Reshaping a nanobody against the ribosomal silencing factor RsfS

A tryptophan, set on a strand near two helical tyrosines, is the most distinctive residue of the site examined here on bacterial RsfS. The binder is a nanobody of 126 residues. Every structure and binding effect described is a computed prediction, and none has been measured.

Target sequence: MNNLDIAKAIGKAAQDKKASRLVIQDLRNRSDICDYQVVCSASSDRQTQAICSSIEEYLKKNLQVRPIAIEGKQTGHWILIDYGSVIVHVFLEEIRDYYALEDLWSDADLVHLED

Starting nanobody: QVQLVESGGGLVQAGDSLRLSCAASGRTFKLQVMAWFRQAPGKEREFVAAIDWKGGSTYYADSVRGRFTISKDNAKNTVNLRMNSLKSEDTAIYYCAAGILLLRGFGKDPEPYHYWGQGTQVTVSS

Modelled complex:
């Protein structure tokens, strides 16, 4: 099982909880931090927390993969889920907009989910 | 996978100096920024100082500028906070924090720091 499969599974689990602005970035050869980065948003802290739980449960059940760390879940404003070579960011919409994070990811290659 | 452990806290008198250390372990190659925050009783957690892990640039809260110095030791994966001329208002739990994103202009906010230590108490008595 490769990191691309992990990133795609994360994307699917996030979509199941109606995550918005889902982006999967291929950062291989562009970053030492991770191979793939998954970024998505939600309109409430309860929804960001639900997305985080959906991702955890789906990957545990279907891929037998657990996160190395989950940070920021208590507030639900900016949740980081560390799957090693795959990093997940789940944002409250206004937090993502406040930090203007599109500039940080503007030149990355995108991975597209299949229907 | 990143763990942060603070040390060096304690009880000191006003005017004294104290040095805090934060040891980072695990997959520390991901870190881009490390910082110190503090929380006094009944107050919100506030920014103290940050250091760009790769470039070494430093940033300070106005309340500590000129008295506190943040530094790093790449060989030991540690960040230190040297606190000179301590005041009673510096009494707080001091937290080490780390992030994997260096967000220009936002180093003082807690949200970008996703790894946190458990804190070390600093008490400054008169």
């Amino acid at each position: 099982m490769n990191n691309l499969d992990i990133a795609k599974a994360i994307g699917k689990a996030a979509q199941d909880k109606k995550a918005s602005r889902l982006v999967i970035q291929d950062l291989r050869n562009r970053s030492d931090i991770c191979d793939y980065q998954v970024v998505c948003s939600a309109s409430s802290d309860r929804q960001t927390q639900a997305i985080c739980s959906s991702i955890e449960e789906y990957l545990k059940k279907n891929l037998q993969v657990r996160p190395i760390a989950i940070e920021g879940k208590q507030t639900g404003h900016w949740i980081l889920i560390d799957y090693g070579s795959v990093i997940v960011h789940v944002f409250l919409e206004e937090i993502r907009d406040y930090y203007a994070l599109e500039d940080l990811w503007s030149d990355a290659d995108l991975v597209h989910l299949e229907d | 996978q990143v763990q942060l452990v603070e040390s060096g806290g304690g009880l000191v008198q006003a005017g004294d100096s104290l040095r805090l250390s934060c040891a980072a372990s695990g997959r520390t190659f991901k870190l881009q920024v490390m910082a110190w925050f503090r929380q006094a009783p009944g107050k919100e957690r506030e920014f103290v100082a940050a250091i760009d892990w790769k470039g070494g640039s430093t940033y300070y809260a106005d309340s500590v500028r000129g008295r506190f110095t943040i530094s790093k030791d790449n060989a030991k994966n540690t960040v230190n906070l040297r606190m000179n001329s301590l005041k009673s208002e510096d009494t707080a739990i001091y937290y080490c924090a780390a992030g994997i994103l260096l967000l220009r202009g936002f180093g003082k906010d807690p949200e970008p720091y996703h790894y946190w230590g458990q804190g070390t108490q600093v008490t400054v008595s008169s």

Numbering runs sequentially along each chain and follows no antibody scheme. Changed residues always belong to the binder, and the residues they touch to the target. Each trial modifies the best design so far, called the reference, and is compared with it.

The first trial, P110E+E111L, alters CDR3 of the starting design, which has no reliable pose and thus no assignable contacts. The variant outperforms it in silico and becomes the reference. L111 lies against H77, W78 and I95, while E110 finds no lasting partner. Leucine plausibly suits this largely nonpolar patch better than glutamate, though the two changes are not separated.

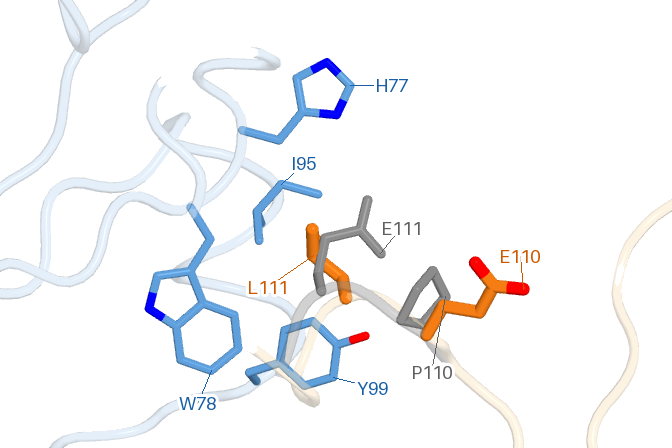
P110E+E111L near target H77, W78, I95 and Y99, with old side chains gray, new ones orange and target residues blue. Here and below, any dashes link polar atoms that lie close in one sampled model; the discussion ignores those that don't recur across predictions.

L101I+K108P+Y115K follows, all in CDR3. Binder L101 touches the target's W78, L101 and W105, Y115 rests on E71, and K108 has no stable contact. The calculation disfavors the variant. Its pose is uncertain, so no single change can be blamed.

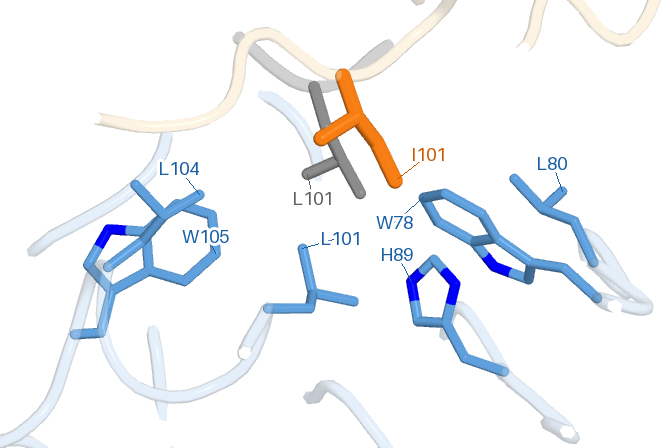
L101I near target W78, L101 and W105.

In D109Y+H114R, the original D109 packs against and hydrogen-bonds to Y99, while H114 contacts E71, W78 and L80 and bonds to the W78 backbone. This pair scores far below the reference. No dependable pose remains, perhaps because longer side chains cannot reproduce those close polar contacts.

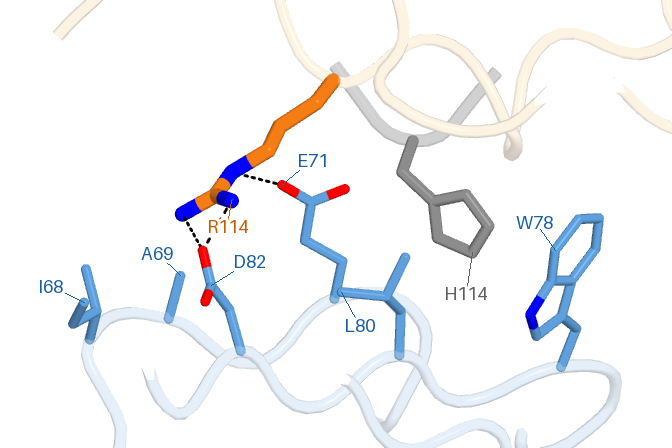
H114R near target E71, W78 and L80.

K54E+L103R+P112N replaces a CDR2 lysine paired with D32 and two CDR3 residues lying on W78 and Y99, of which L103 also reaches L104. It is predicted to destabilize the complex greatly. The binder cannot be placed reliably; an acid facing D32 and polar groups on aromatic rings are both plausible causes.

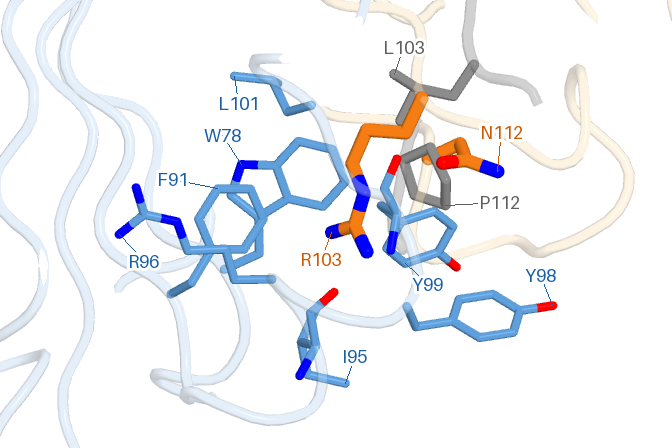
L103R+P112N overlaid on the earlier pose, near target W78 and Y99.

L103I+P112V exchanges the same two neighbors of W78 and Y99 for other nonpolar residues. It underperforms badly in silico, again without a settled pose. Hydrophobicity alone seems insufficient, and side-chain shape or proline's rigid backbone may matter.

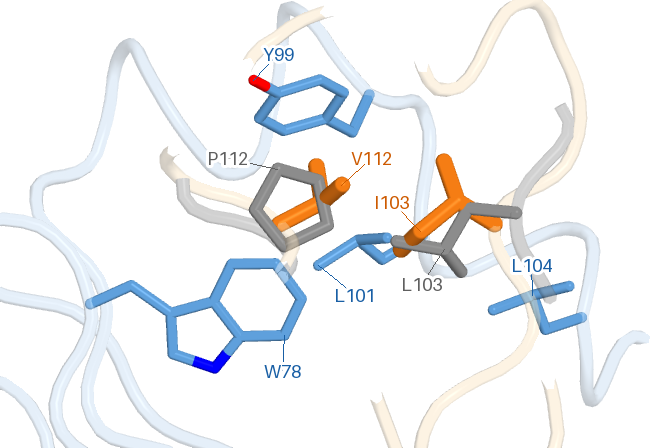
L103I+P112V near target W78, Y99 and L104.

P112Y+H114W puts large aromatics in place of the proline on W78 and Y99 and the histidine on E71, W78 and L80. The calculation strongly disfavors it. No pose is well defined, possibly because the bigger rings crowd W78.

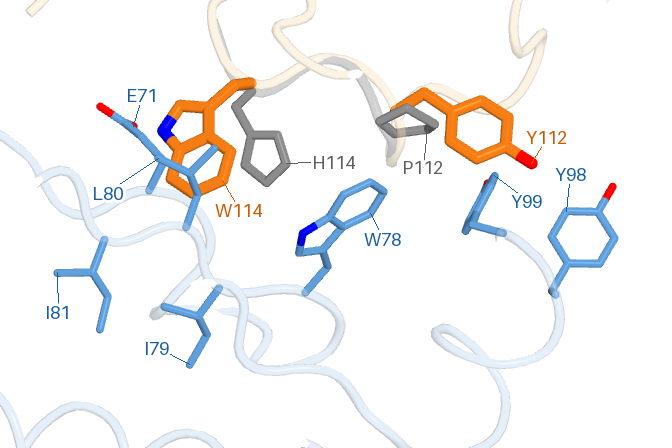
P112Y+H114W overlaid on the earlier pose, near target E71, W78 and Y99.

R104K+P112R+Y115H changes an arginine with no regular partner, the same proline, and the tyrosine on E71. The result scores far below the reference and lacks a credible pose. Every replacement of P112 has fared poorly, suggesting a need for proline, although none was made alone.

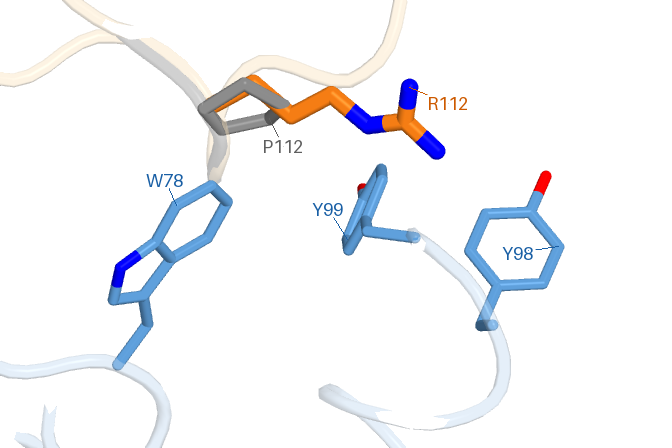
P112R overlaid on the earlier pose, near target W78, Y98 and Y99.

Of the residues changed in V33A+G105K+Y115K, only Y115 steadily touches the target, at E71; V33 in CDR1 and G105 in CDR3 do not. The combination is predicted to stabilize the complex greatly and becomes the reference. K115 adds a salt bridge to E71, while A33 and K105 remain unengaged. Binder F106 gains Y98 and Y99, although the K30 bridge to D82, the packing of binder L101 on W78 and the H114 hydrogen bond disappear. Charge pairing is an attractive explanation, but Y115K also appeared in an earlier, disfavored combination, so its companions may matter.

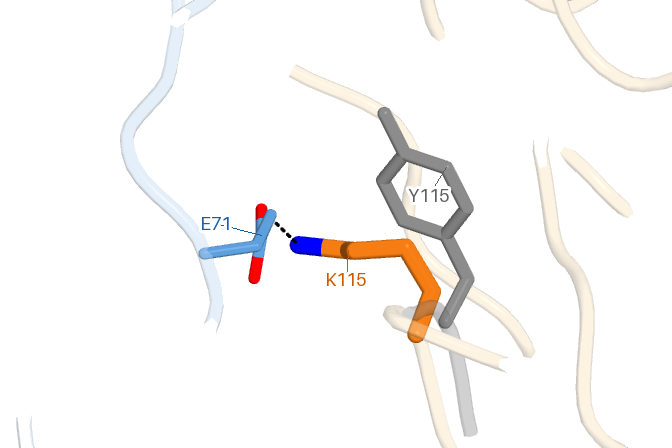
Y115K beside target E71.

G107L+L111I+K115Y alters a noncontacting CDR3 glycine, the leucine now on H77, W78, I95 and Y99, and the lysine paired with E71. It underperforms in silico. L107 makes no lasting contact, I111 misses H77, and Y115 keeps the packing on E71 without the salt bridge. Either loss could contribute, amid other rearranged contacts.

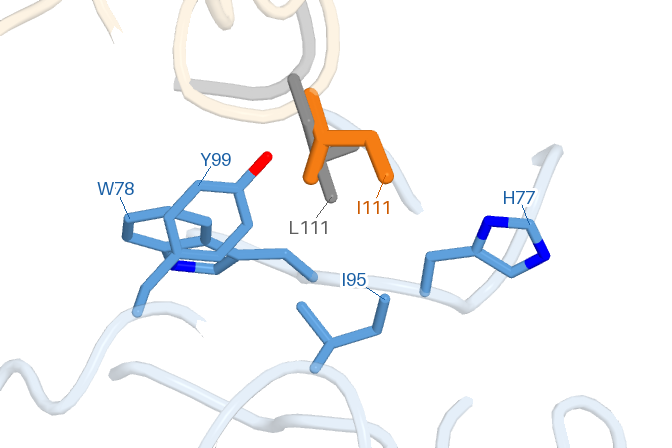
L111I near target H77, W78, I95 and Y99.

L103I is then made alone, at a leucine touching Y99 and L104. It scores below the reference. The isoleucine holds neither contact, probably because branching nearer the backbone gives it the wrong shape to reach them.

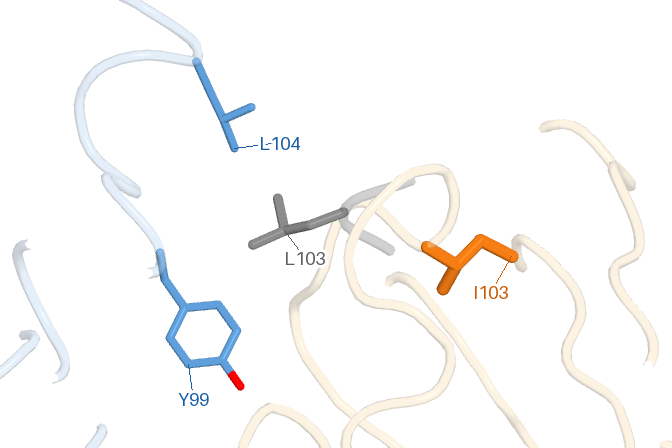
L103I near target Y99 and L104.

L101V+D109M changes the leucine contacting target I33, L101 and W105 and the aspartate bonded to Y99. The prediction is a large destabilization, with no trustworthy pose. Valine has less reach and methionine is a poor hydrogen-bond partner, so both are suspect.

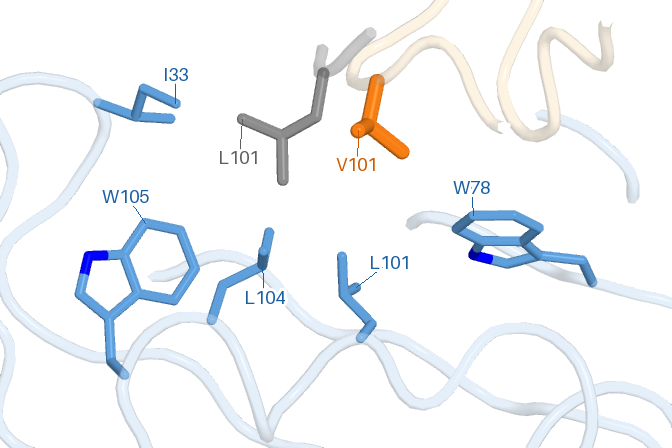
L101V overlaid on the earlier pose, near target I33, L101 and W105.

Q32S+L101G+F106E involves a CDR1 glutamine on target I33, that same leucine, and the phenylalanine on Y98 and Y99. It is heavily disfavored by the calculation. S32 and E106 lose their contacts, G101 only grazes target L101, and the binder shifts, giving up the K30 backbone bonds and the K54 salt bridge. New contacts elsewhere apparently cannot replace so much packing.

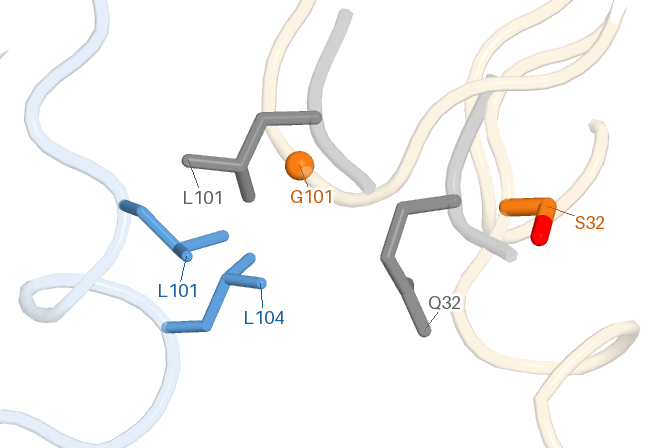
Q32S+L101G with the old binder overlaid on the new pose, near target L101 and L104.

G107L by itself replaces a glycine with no steady partner. It outperforms the reference in silico and takes its place. L107 has no persistent contact either, but K30 regains D82 and binder L101 regains W78, while a few other contacts lapse. The effect is presumably indirect, perhaps a restriction of loop flexibility. This also points to L111I or K115Y as the liability in the earlier triple change.

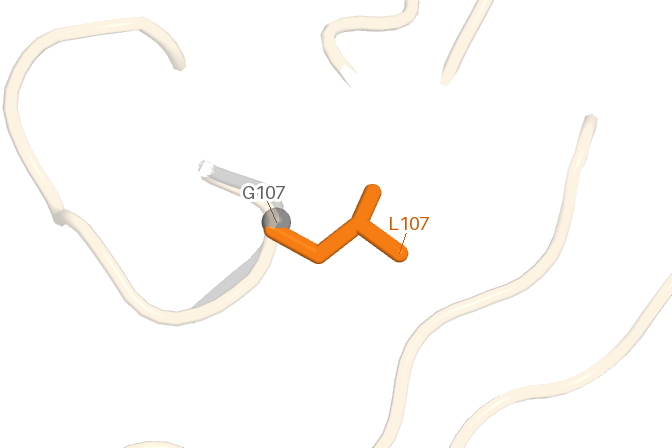
G107L, with no target residue close enough to draw.

F29L+F106Y changes an unengaged CDR1 phenylalanine and the one lying on Y98 and Y99. The pair scores below the reference. Y106 retains both tyrosines and adds a hydrogen bond to the Y98 backbone, L29 stays unengaged, and L103 trades L104 for Y99. These contacts do not readily explain the decline.

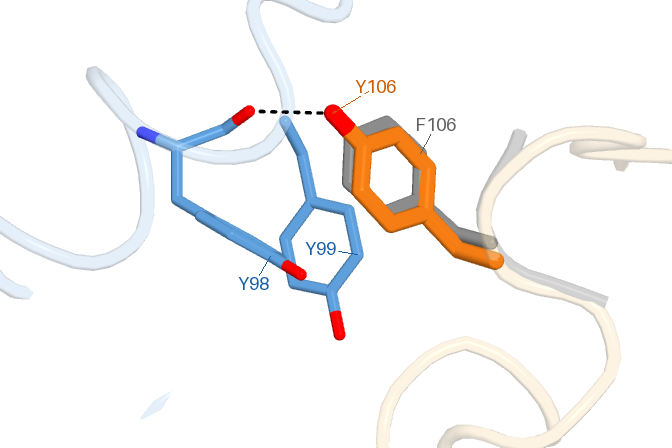
F106Y beside target Y98 and Y99.

R27M+D109W+L111Y replaces a CDR1 arginine on I68, the aspartate bonded to Y99, and the leucine on H77, W78, I95 and Y99. It underperforms by a wide margin in silico, and its placement is unresolved. Two bulky rings may not fit beside Y99, and aspartate's hydrogen bond is again at stake.

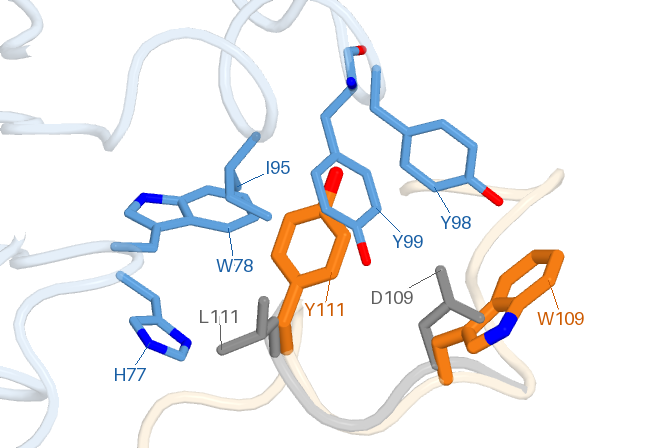
D109W+L111Y overlaid on the earlier pose, near target H77, W78, I95 and Y99.

W53L+L101I+F106Y changes a noncontacting CDR2 tryptophan, the leucine on target W78, L101 and W105, and the phenylalanine on Y98 and Y99. The calculation favors it, and all three changes are kept. I101 now meets H89 and target L101, Y106 again bonds to the Y98 backbone, L103 recovers Y99, and L53 has no steady contact. Both L101I and F106Y occurred in disfavored combinations, so their value may depend on context, or W53L may contribute indirectly.

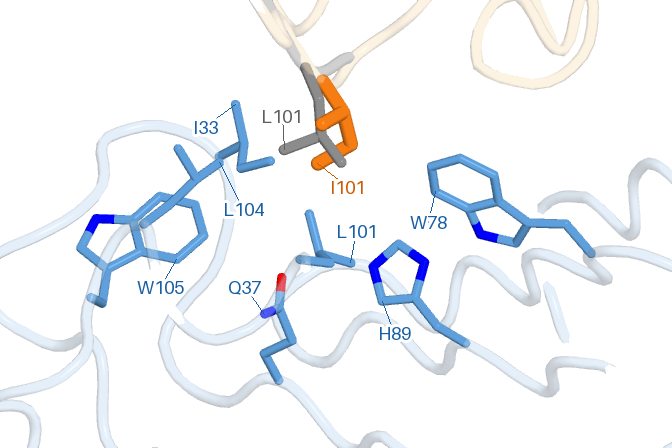
L101I near target W78, H89, L101 and W105.

This design is the overall best, carrying V33A+W53L+L101I+G105K+F106Y+G107L+P110E+E111L+Y115K. It scores far above the start and has a confidently predicted interface.

Final nanobody: QVQLVESGGGLVQAGDSLRLSCAASGRTFKLQAMAWFRQAPGKEREFVAAIDLKGGSTYYADSVRGRFTISKDNAKNTVNLRMNSLKSEDTAIYYCAAGIILLRKYLKDELPYHKWGQGTQVTVSS

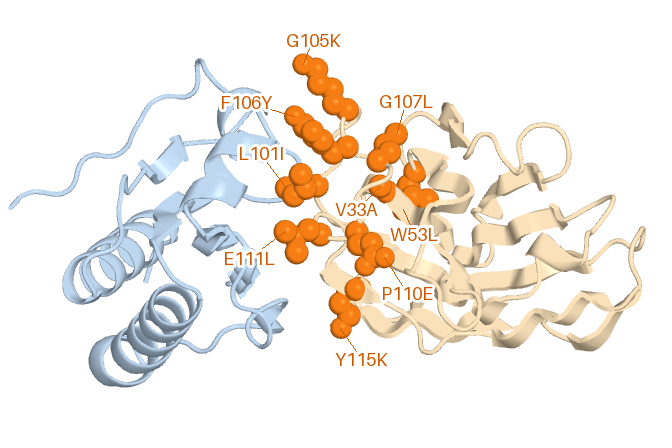
The final complex, with the target pale blue, the binder pale orange and side chains differing from the start as orange spheres.

The predictions favor a binder whose CDR3 covers target W78 and Y99 with closely fitted nonpolar side chains: leucines at 103 and 111 and proline at 112. Beside them, the best designs keep an aromatic ring at 106 against Y98 and Y99, aspartate at 109 bonded to Y99, and histidine at 114 against W78 and L80. Binder I100, never varied, and leucine or isoleucine at 101 extend the hydrophobic contact, while K115 and K30 pair with the target's acids E71 and D82. Leucine is preferred to glycine at 107 despite making no steady contact.

The calculations argue against isoleucine at 103 and, on the weaker evidence of combined changes, against replacing D109, P112 or H114, shrinking residue 101, or placing charges at 103 or 106 or a bulky ring at 111. Around the target's aromatic residues, exact shape appears to count for as much as hydrophobicity.